# Mutations in an antibody Fv against a bacterial anti-sigma factor antagonist

The target is a bacterial anti-sigma factor antagonist.

Target sequence (residues cited without a prefix): MQGFQVKVEIDNPNAVFNMNGDLTHESQKRMLDAYEKVVSSKMQNILLDFSHVDYINSAGMSVIITILTKAQNAQQALFACGLSQHFQKIFDMVGLLKYMPHYDTKDEAMKNI

Starting Fv (heavy chain H: and light chain L:, each numbered sequentially): VH: QVQLVQSGAEVKKPGSSVKVSCKASGGTFSRYAISWVRQAPGQGLEWMGWILIILRKTNYAQKFQGRVIITADESSNTAYMELNSLKSEDTAVYYCAKLATEKTEDGEEFFGTELDIWGQGTMVTVSS VL: DIVLTQTPLSLPVSLGDQASISCRSSQSLDDRYGDTELHWYLQKPGQSPKLLIYKVSNRDSGVPDRFSGSGSGTDFTLKISRVEAEDLGVYFCSQQRIDFTSTFGAGTKLELK

Computed backbone of the complex, before any changes:
């Protein structure tokens, strides 16, 4: 199985994390590296696009929480799109959706952030 | 080194409430997830709930839903567990415990799921 | 909720014996990336529990190599190759779900014959 990939699309003041694959412990480095590109570019808004992510385990949840923490410390707003209904419920239960508003699609998200 | 130090033993009457504190030292408290686990005399461990401090989000075991309140005070690095409407079967040792964190070479911390640091426990006795 | 069933509940041993403790889950805990969140704790008399094995088979720092964990799906095992006096106490398995909720087995008391 091909590993997790994330491609950062910069459209000042917005950055989009186009994720593909599973969010697990193995995603840590790629997600941290992607975030550092956003820090160096001084983006105000970060959109996490989950439309090509269909599996997230506890380690993957921890990666998302860590990215949220870093964004909060840098005064950046974090947003999500493309989560399945299943993961929307889980993100809500963990408390992520309070700090990371969710949109159905990338296009919808980009209109509102 | 992270340490969790809990408040002292308490004797309570049925129908009252107890609030146990869990003070953390070392590490970065806002990055912690704190679980509360109890153990009745001669019995096993029973998970009660947790708080993910940075998100200020709690989750409770169904058995305790409506009776337990878990909070945290970041200014004092202290988590709290309050159990209401006490009954004699609530007599137990109450533990706080921290989810492990993994630190990368760059110093970034990620949650594990195992409980790596435990408080010393707080005996709560419910008797008339 | 996930139920963890430990067997045996009491395991009398002589020092130097091999010991084997079983933990069975009511649901599969499989994770295709080796992030199965099944952990083992040892509670010595009069003490708080202490982490022993995390993610099925990983020993915590300072845990002797006579302890080993294995298993998958619903069936997990903790083995002690040569029991020492310091190993006596109650062993608990636990699991943690993606939303960080936990359950514990009832415990297995390792005690001298």
């Amino acid at each position: 199985m091909q590993g997790f990939q994330v491609k950062v699309e910069i459209d000042n003041p917005n950055a989009v994390f186009n994720m593909n694959g599973d969010l697990t412990h193995e995603s840590q480095k790629r997600m941290l590296d992607a975030y550092e590109k956003v820090v160096s570019s001084k983006m105000q808004n970060i959109l996490l696009d989950f439309s090509h992510v269909d599996y997230i385990n506890s380690a993957g949840m921890s990666v998302i929480i860590t990215i949220l923490t870093k964004a909060q410390n840098a005064q950046q707003a974090l947003f999500a799109c493309g989560l399945s209904q299943h993961f929307q419920k889980i993100f809500d239960m963990v408390g992520l959706l309070k700090y990371m508003p969710h949109y159905d699609t990338k296009d919808e998200a980009m209109k509102n952030i | 080194q992270v340490q969790l130090v809990q408040s002292g033993a308490e004797v309570k009457k049925p129908g009252s409430s107890v609030k146990v504190s869990c003070k953390a030292s070392g590490g970065t408290f806002s990055r912690y997830a704190i679980s509360w686990v109890r153990q009745a005399p001669g019995q096993g461990l029973e998970w009660m709930g947790w708080i993910l401090i940075i998100l200020r989000k709690t989750n409770y075991a169904q058995k305790f839903q409506g009776r337990v309140i878990i909070t945290a005070d970041e200014s004092s690095n202290t988590a709290y567990m309050e159990l209401n409407s006490l009954k004699s079967e609530d007599t137990a040792v109450y533990y706080c415990a921290k989810l492990a964190t993994e630190k990368t070479e760059d110093g970034e911390e990620f949650f594990g799921t195992e409980l790596d640091i435990w408080g010393q426990g707080t005996m709560v006795t419910v008797s008339s | 909720d996930i139920v963890l069933t430990q067997t045996p509940l009491s395991l009398p041993v002589s020092l130097g014996d091999q010991a084997s403790i079983s933990c069975r889950s009511s649901q599969s805990l499989d994770d295709r990336y080796g992030d199965t969140e099944l952990h083992w704790y040892l509670q010595k008399p009069g003490q708080s529990p202490k982490l022993l094995i995390y993610k099925v088979s990983n020993r915590d720092s300072g845990v002797p190599d006579r302890f080993s964990g294995s298993g998958s799906g619903t069936d997990f095992t903790l083995k002690i190759s040569r029991v020492e006096a310091e190993d006596l106490g109650v062993y608990f398995c636990s699991q943690q779900r993606i939303d960080f909720t936990s359950t514990f087995g009832a415990g297995t008391k390792l005690e001298l014959k």

All structures and binding outcomes here are computed predictions, not experimental measurements.

## H:E109N

With H:E109N, in CDR-H3, the modelled interface deteriorates. H:Glu109 hydrogen-bonds through its backbone to Thr66, whereas the asparagine, in a different pose, lies against Asn57 and bonds to Ser58. Either residue could supply the original backbone bond, so the contacts do not explain the move. The starting design remains the baseline.

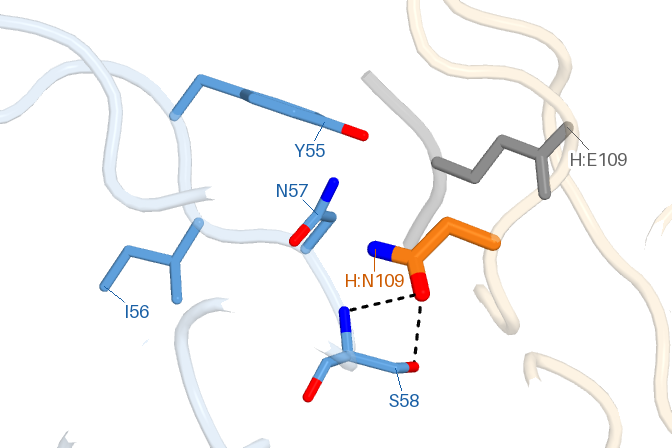
H:E109N near Asn57 and Ser58, with the old side chain (gray) overlaid on the pose of the new one (orange) and target residues in blue. The close-ups each come from a single predicted structure, whose polar contacts are dashed; a bond that most other predictions lack is treated as absent in the text.

## H:I54N

The CDR-H2 mutation H:I54N is disfavored by the calculation and is dropped. H:Ile54 rests on helical Thr69. The mutant docks differently, with its asparagine bonded to the Ser58 backbone, which suggests that a polar amide replaces the nonpolar contact poorly.

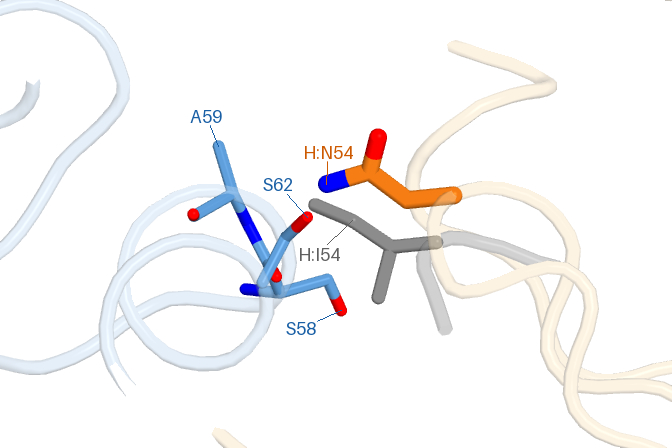
H:I54N with Ser58, Ala59 and Ser62, the baseline overlaid on the mutant pose.

## H:L52V

Shortening a CDR-H2 side chain through H:L52V makes the modelled interaction weaker. H:Leu52 only grazes Ile65 and Val94, yet with valine the pose changes and the position has no stable target contact. Leucine, which is retained, may help to shape the loop.

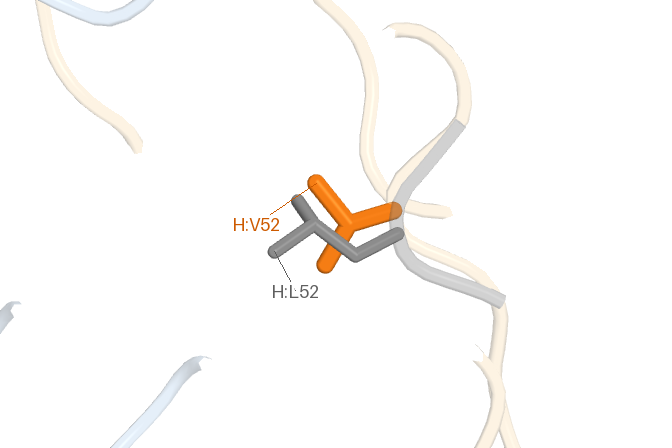
H:L52V, with the baseline superimposed on the mutant pose.

## L:E37D

L:E37D, in CDR-L1, is strongly disfavored by the calculation and is discarded. L:Glu37 lies against Ser58. Aspartate keeps the charge with one methylene less, so reach may matter, but the mutant cannot be placed reliably and its contacts are unknown.

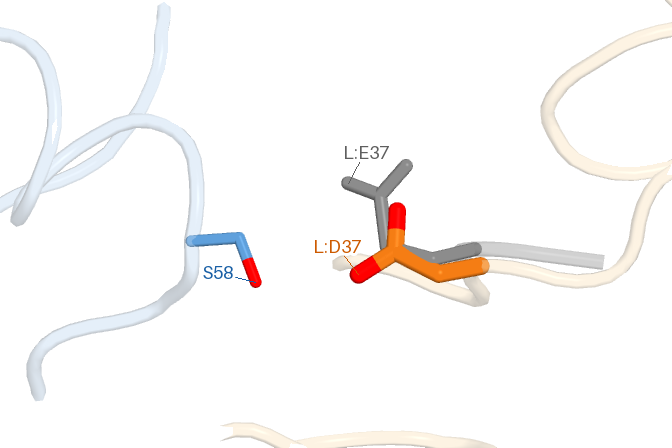
L:E37D beside Ser58, with the mutant laid onto the baseline pose.

## H:L55Y

With H:L55Y in CDR-H2, the modelled interface deteriorates sharply. H:Leu55 sits against Gly95, Leu96 and Tyr99. Tyrosine instead contacts Ile65 and Leu68 and hydrogen-bonds to Ile65, Thr69 and Tyr99, mostly through backbone atoms, while H:Lys57 loses Met93. The new bonds apparently fail to repay the cost of fitting a larger, more polar ring into this hydrophobic patch, and leucine stays.

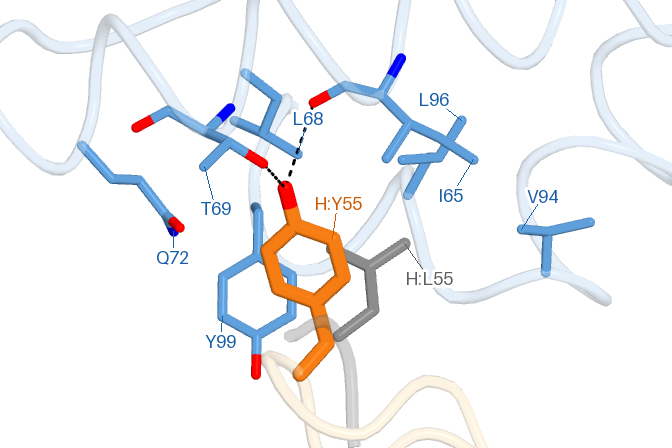
H:L55Y among Ile65, Leu68, Thr69, Leu96 and Tyr99.

## L:R32K

With L:R32K in CDR-L1, the modelled interaction gets weaker. L:Arg32 forms a salt bridge with Asp22 and leans on Tyr55, whereas lysine pairs with Asp92 in another pose. Charge alone seems insufficient, perhaps because the flat guanidinium group suits the tyrosine ring. The baseline keeps arginine.

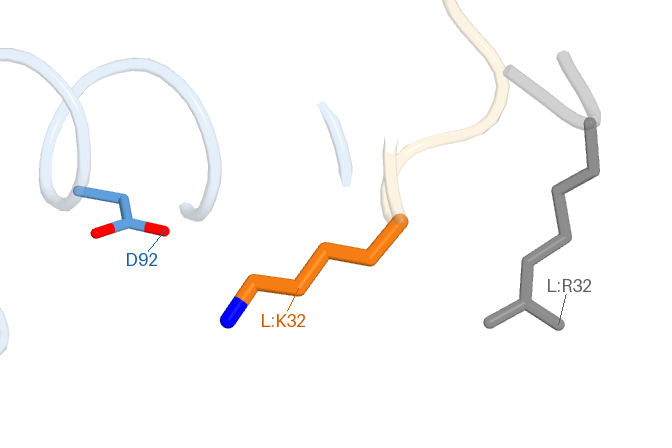
L:R32K with Asp92, the baseline overlaid on the mutant pose.

## L:F100Y

L:F100Y in CDR-L3 is disfavored by the calculation, so it is not adopted. L:Phe100 covers Met61 and Ile65 on a target helix. Tyrosine, in an altered pose, contacts Met93 and Val94 and bonds to the backbone from Met93 to Gly95. The original nonpolar site probably offers its hydroxyl no partner.

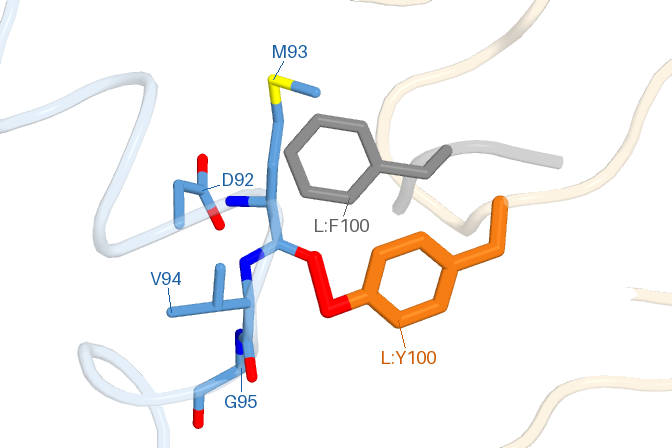
L:F100Y with Met93, Val94 and Gly95, the baseline superimposed on the mutant pose.

## H:F111I

With H:F111I in CDR-H3, the modelled interface improves, and this mutant becomes the baseline. Isoleucine preserves the backbone hydrogen bond to Ser62 but gives up the ring's contact with Ile65.

Elsewhere, H:Leu55 gains a backbone bond to Tyr99 and H:Asp106 a salt bridge with Lys29, although H:Glu108 loses its packing against Lys70 and approaches the like-charged Glu36. The benefit may be indirect, with the smaller side chain letting the loops settle differently.

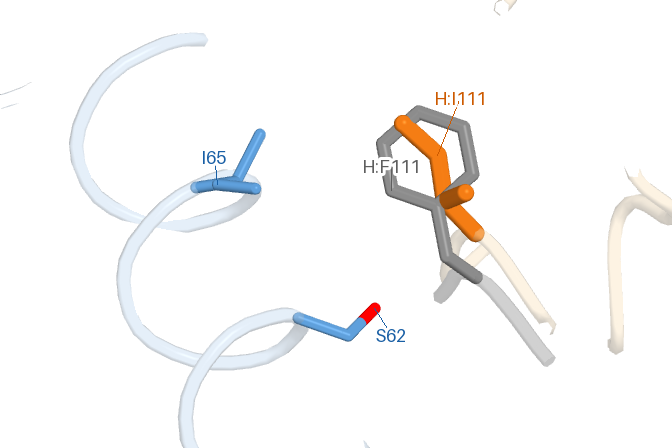
H:F111I beside Ser62 and Ile65.

## H:E108D

H:E108D, in CDR-H3, leaves the modelled interaction essentially unchanged and is not carried forward. Both acids touch Leu32 and form a salt bridge with Lys70. Aspartate adds packing against Lys70 and avoids Glu36, but the bridge from H:Asp106 to Lys29 disappears, so gains and losses plausibly cancel.

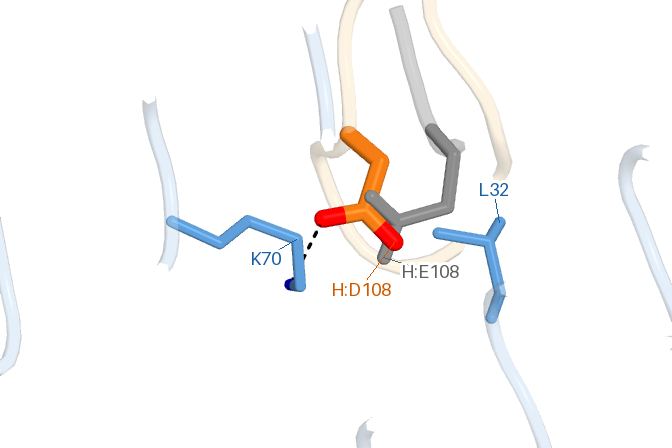
H:E108D with Leu32 and Lys70.

## H:I111E

H:I111E is heavily disfavored by the calculation, and isoleucine is kept. H:Ile111 bonds through its backbone to Ser62, while the glutamate mutant yields no dependable pose. Since both phenylalanine and isoleucine are accommodated, the likely difficulty is a charge placed against the target helix.

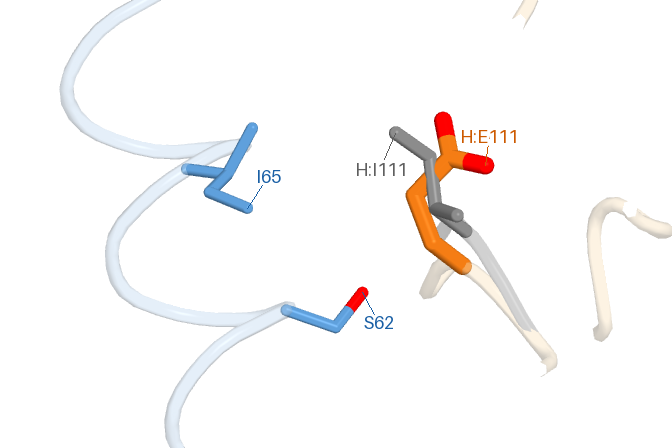
H:I111E near Ser62 and Ile65, with the mutant laid onto the baseline pose.

## L:D31F

The CDR-L1 mutation L:D31F weakens the modelled interaction and is set aside. L:Asp31 hydrogen-bonds to the loop residues Tyr55 and Asn57, which a phenyl ring cannot do, and phenylalanine finds no lasting contact. Also lost are the links from L:Tyr33 to Asp22, H:Leu55 to Tyr99 and H:Asp106 to Lys29, suggesting that the aspartate steadies a wider network.

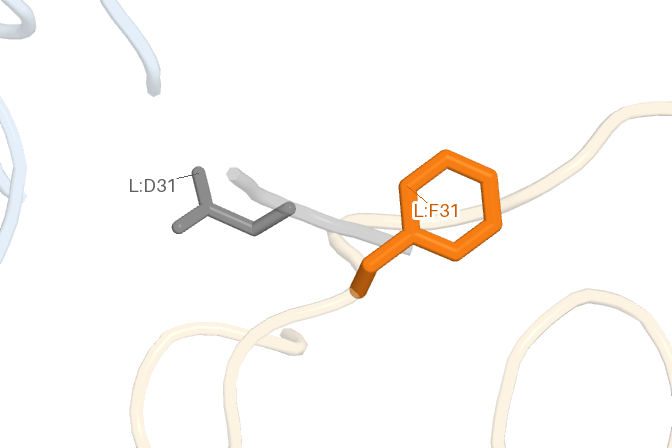
L:D31F, with the baseline overlaid on the mutant pose.

## H:T104P and H:F110Y

When H:T104P and H:F110Y are combined in CDR-H3, the modelled interface deteriorates severely, and neither is kept. H:Thr104 only brushes Gln28, but H:Phe110 nestles among Gln28, Leu32, Ser62, Val63 and Thr66. In the mutant's changed pose, neither position holds a target contact. Proline may distort the loop, or the hydroxyl may not fit the pocket; the two effects cannot be separated.

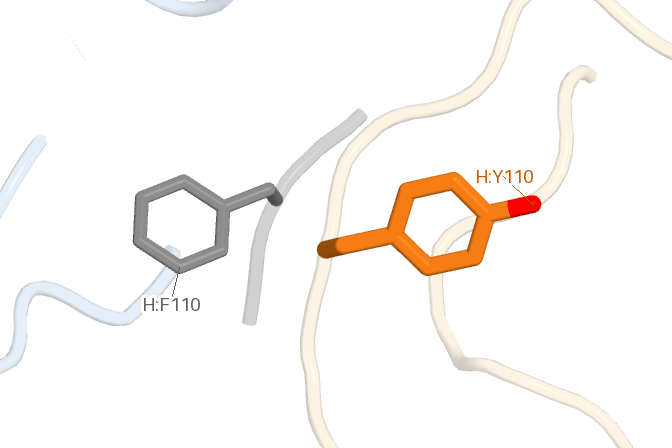
H:F110Y, with the baseline superimposed on the mutant pose.

## H:K57M and L:R97N

The pair H:K57M (CDR-H2) and L:R97N (CDR-L3) makes the modelled interaction stronger, and both join the baseline. H:Lys57 contacts Val94 and Gly95, whereas methionine reaches Ile65, Gly95, Leu96 and Tyr99. L:Asn97, like the arginine before it, only skims Ser58.

Meanwhile, H:Leu55 shifts its packing from Leu96 and Tyr99 to Leu68 and Gln72, H:Glu102 gains a hydrogen bond to His25, and H:Asp106 loses its bridge to Lys29. A flexible, uncharged side chain plausibly suits the hydrophobic patch, but neither mutation is tested alone.

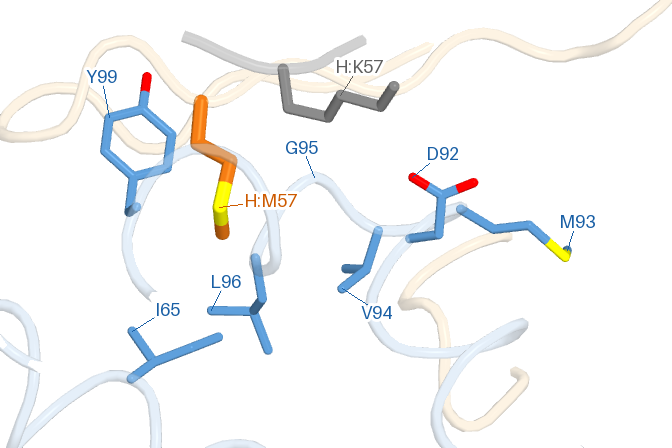
H:K57M among Ile65, Val94, Gly95, Leu96 and Tyr99.

## H:T113Y

H:T113Y, in CDR-H3, is favored by the calculation and is retained. Threonine scarcely reaches Ser58, while tyrosine presses against it, and L:Glu37 gains a hydrogen bond to the same serine. The ring appears to fill spare room where the heavy and light chains meet the target.

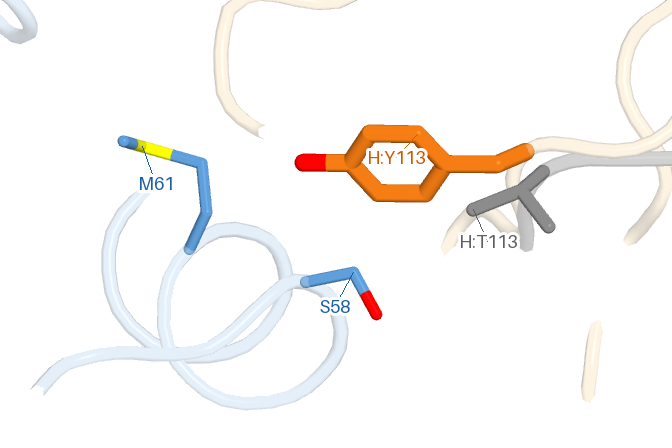
H:T113Y beside Ser58 and Met61.

## The design with H:K57M, H:F111I, H:T113Y and L:R97N

The best design overall carries these four mutations. Its modelled interface is greatly improved over the starting one, and its pose is predicted with confidence.

Final Fv: VH: QVQLVQSGAEVKKPGSSVKVSCKASGGTFSRYAISWVRQAPGQGLEWMGWILIILRMTNYAQKFQGRVIITADESSNTAYMELNSLKSEDTAVYYCAKLATEKTEDGEEFIGYELDIWGQGTMVTVSS VL: DIVLTQTPLSLPVSLGDQASISCRSSQSLDDRYGDTELHWYLQKPGQSPKLLIYKVSNRDSGVPDRFSGSGSGTDFTLKISRVEAEDLGVYFCSQQNIDFTSTFGAGTKLELK

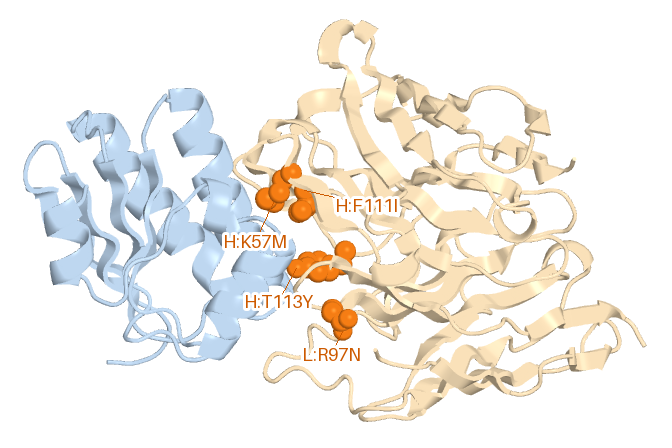
The final complex, with the target in pale blue, the Fv in pale orange and the mutated side chains as orange spheres.

## What the target wants from a binder

The predictions favor nonpolar side chains over the target's helices and the adjoining Gly95 region. H:Phe110 fits between Leu32 and Val63, H:Ile54 meets Thr69, and H:Leu55 and H:Met57 span Ile65, Leu68, Leu96 and Tyr99. From the light chain, L:Phe100 covers Met61 and Ile65, and L:Ile98 reaches Phe87 and Ile90. At H:111, whose backbone bonds to Ser62, isoleucine is preferred to phenylalanine.

Around the Asp22 and Tyr55–Asn57 loops, the models favor hydrogen-bonding residues: L:Asp31, L:Arg32, L:Tyr33 and L:Asp35. Nearby Ser58 is served by L:Glu37 and the bulky H:Tyr113, while Lys70 pairs with either acid at H:108.

The calculations argue against polar groups at the nonpolar contacts, glutamate at H:111 and a hydrophobic ring in place of L:Asp31. Even conservative mutations call for caution, since H:L52V, L:R32K and especially L:E37D all weaken the predicted interaction.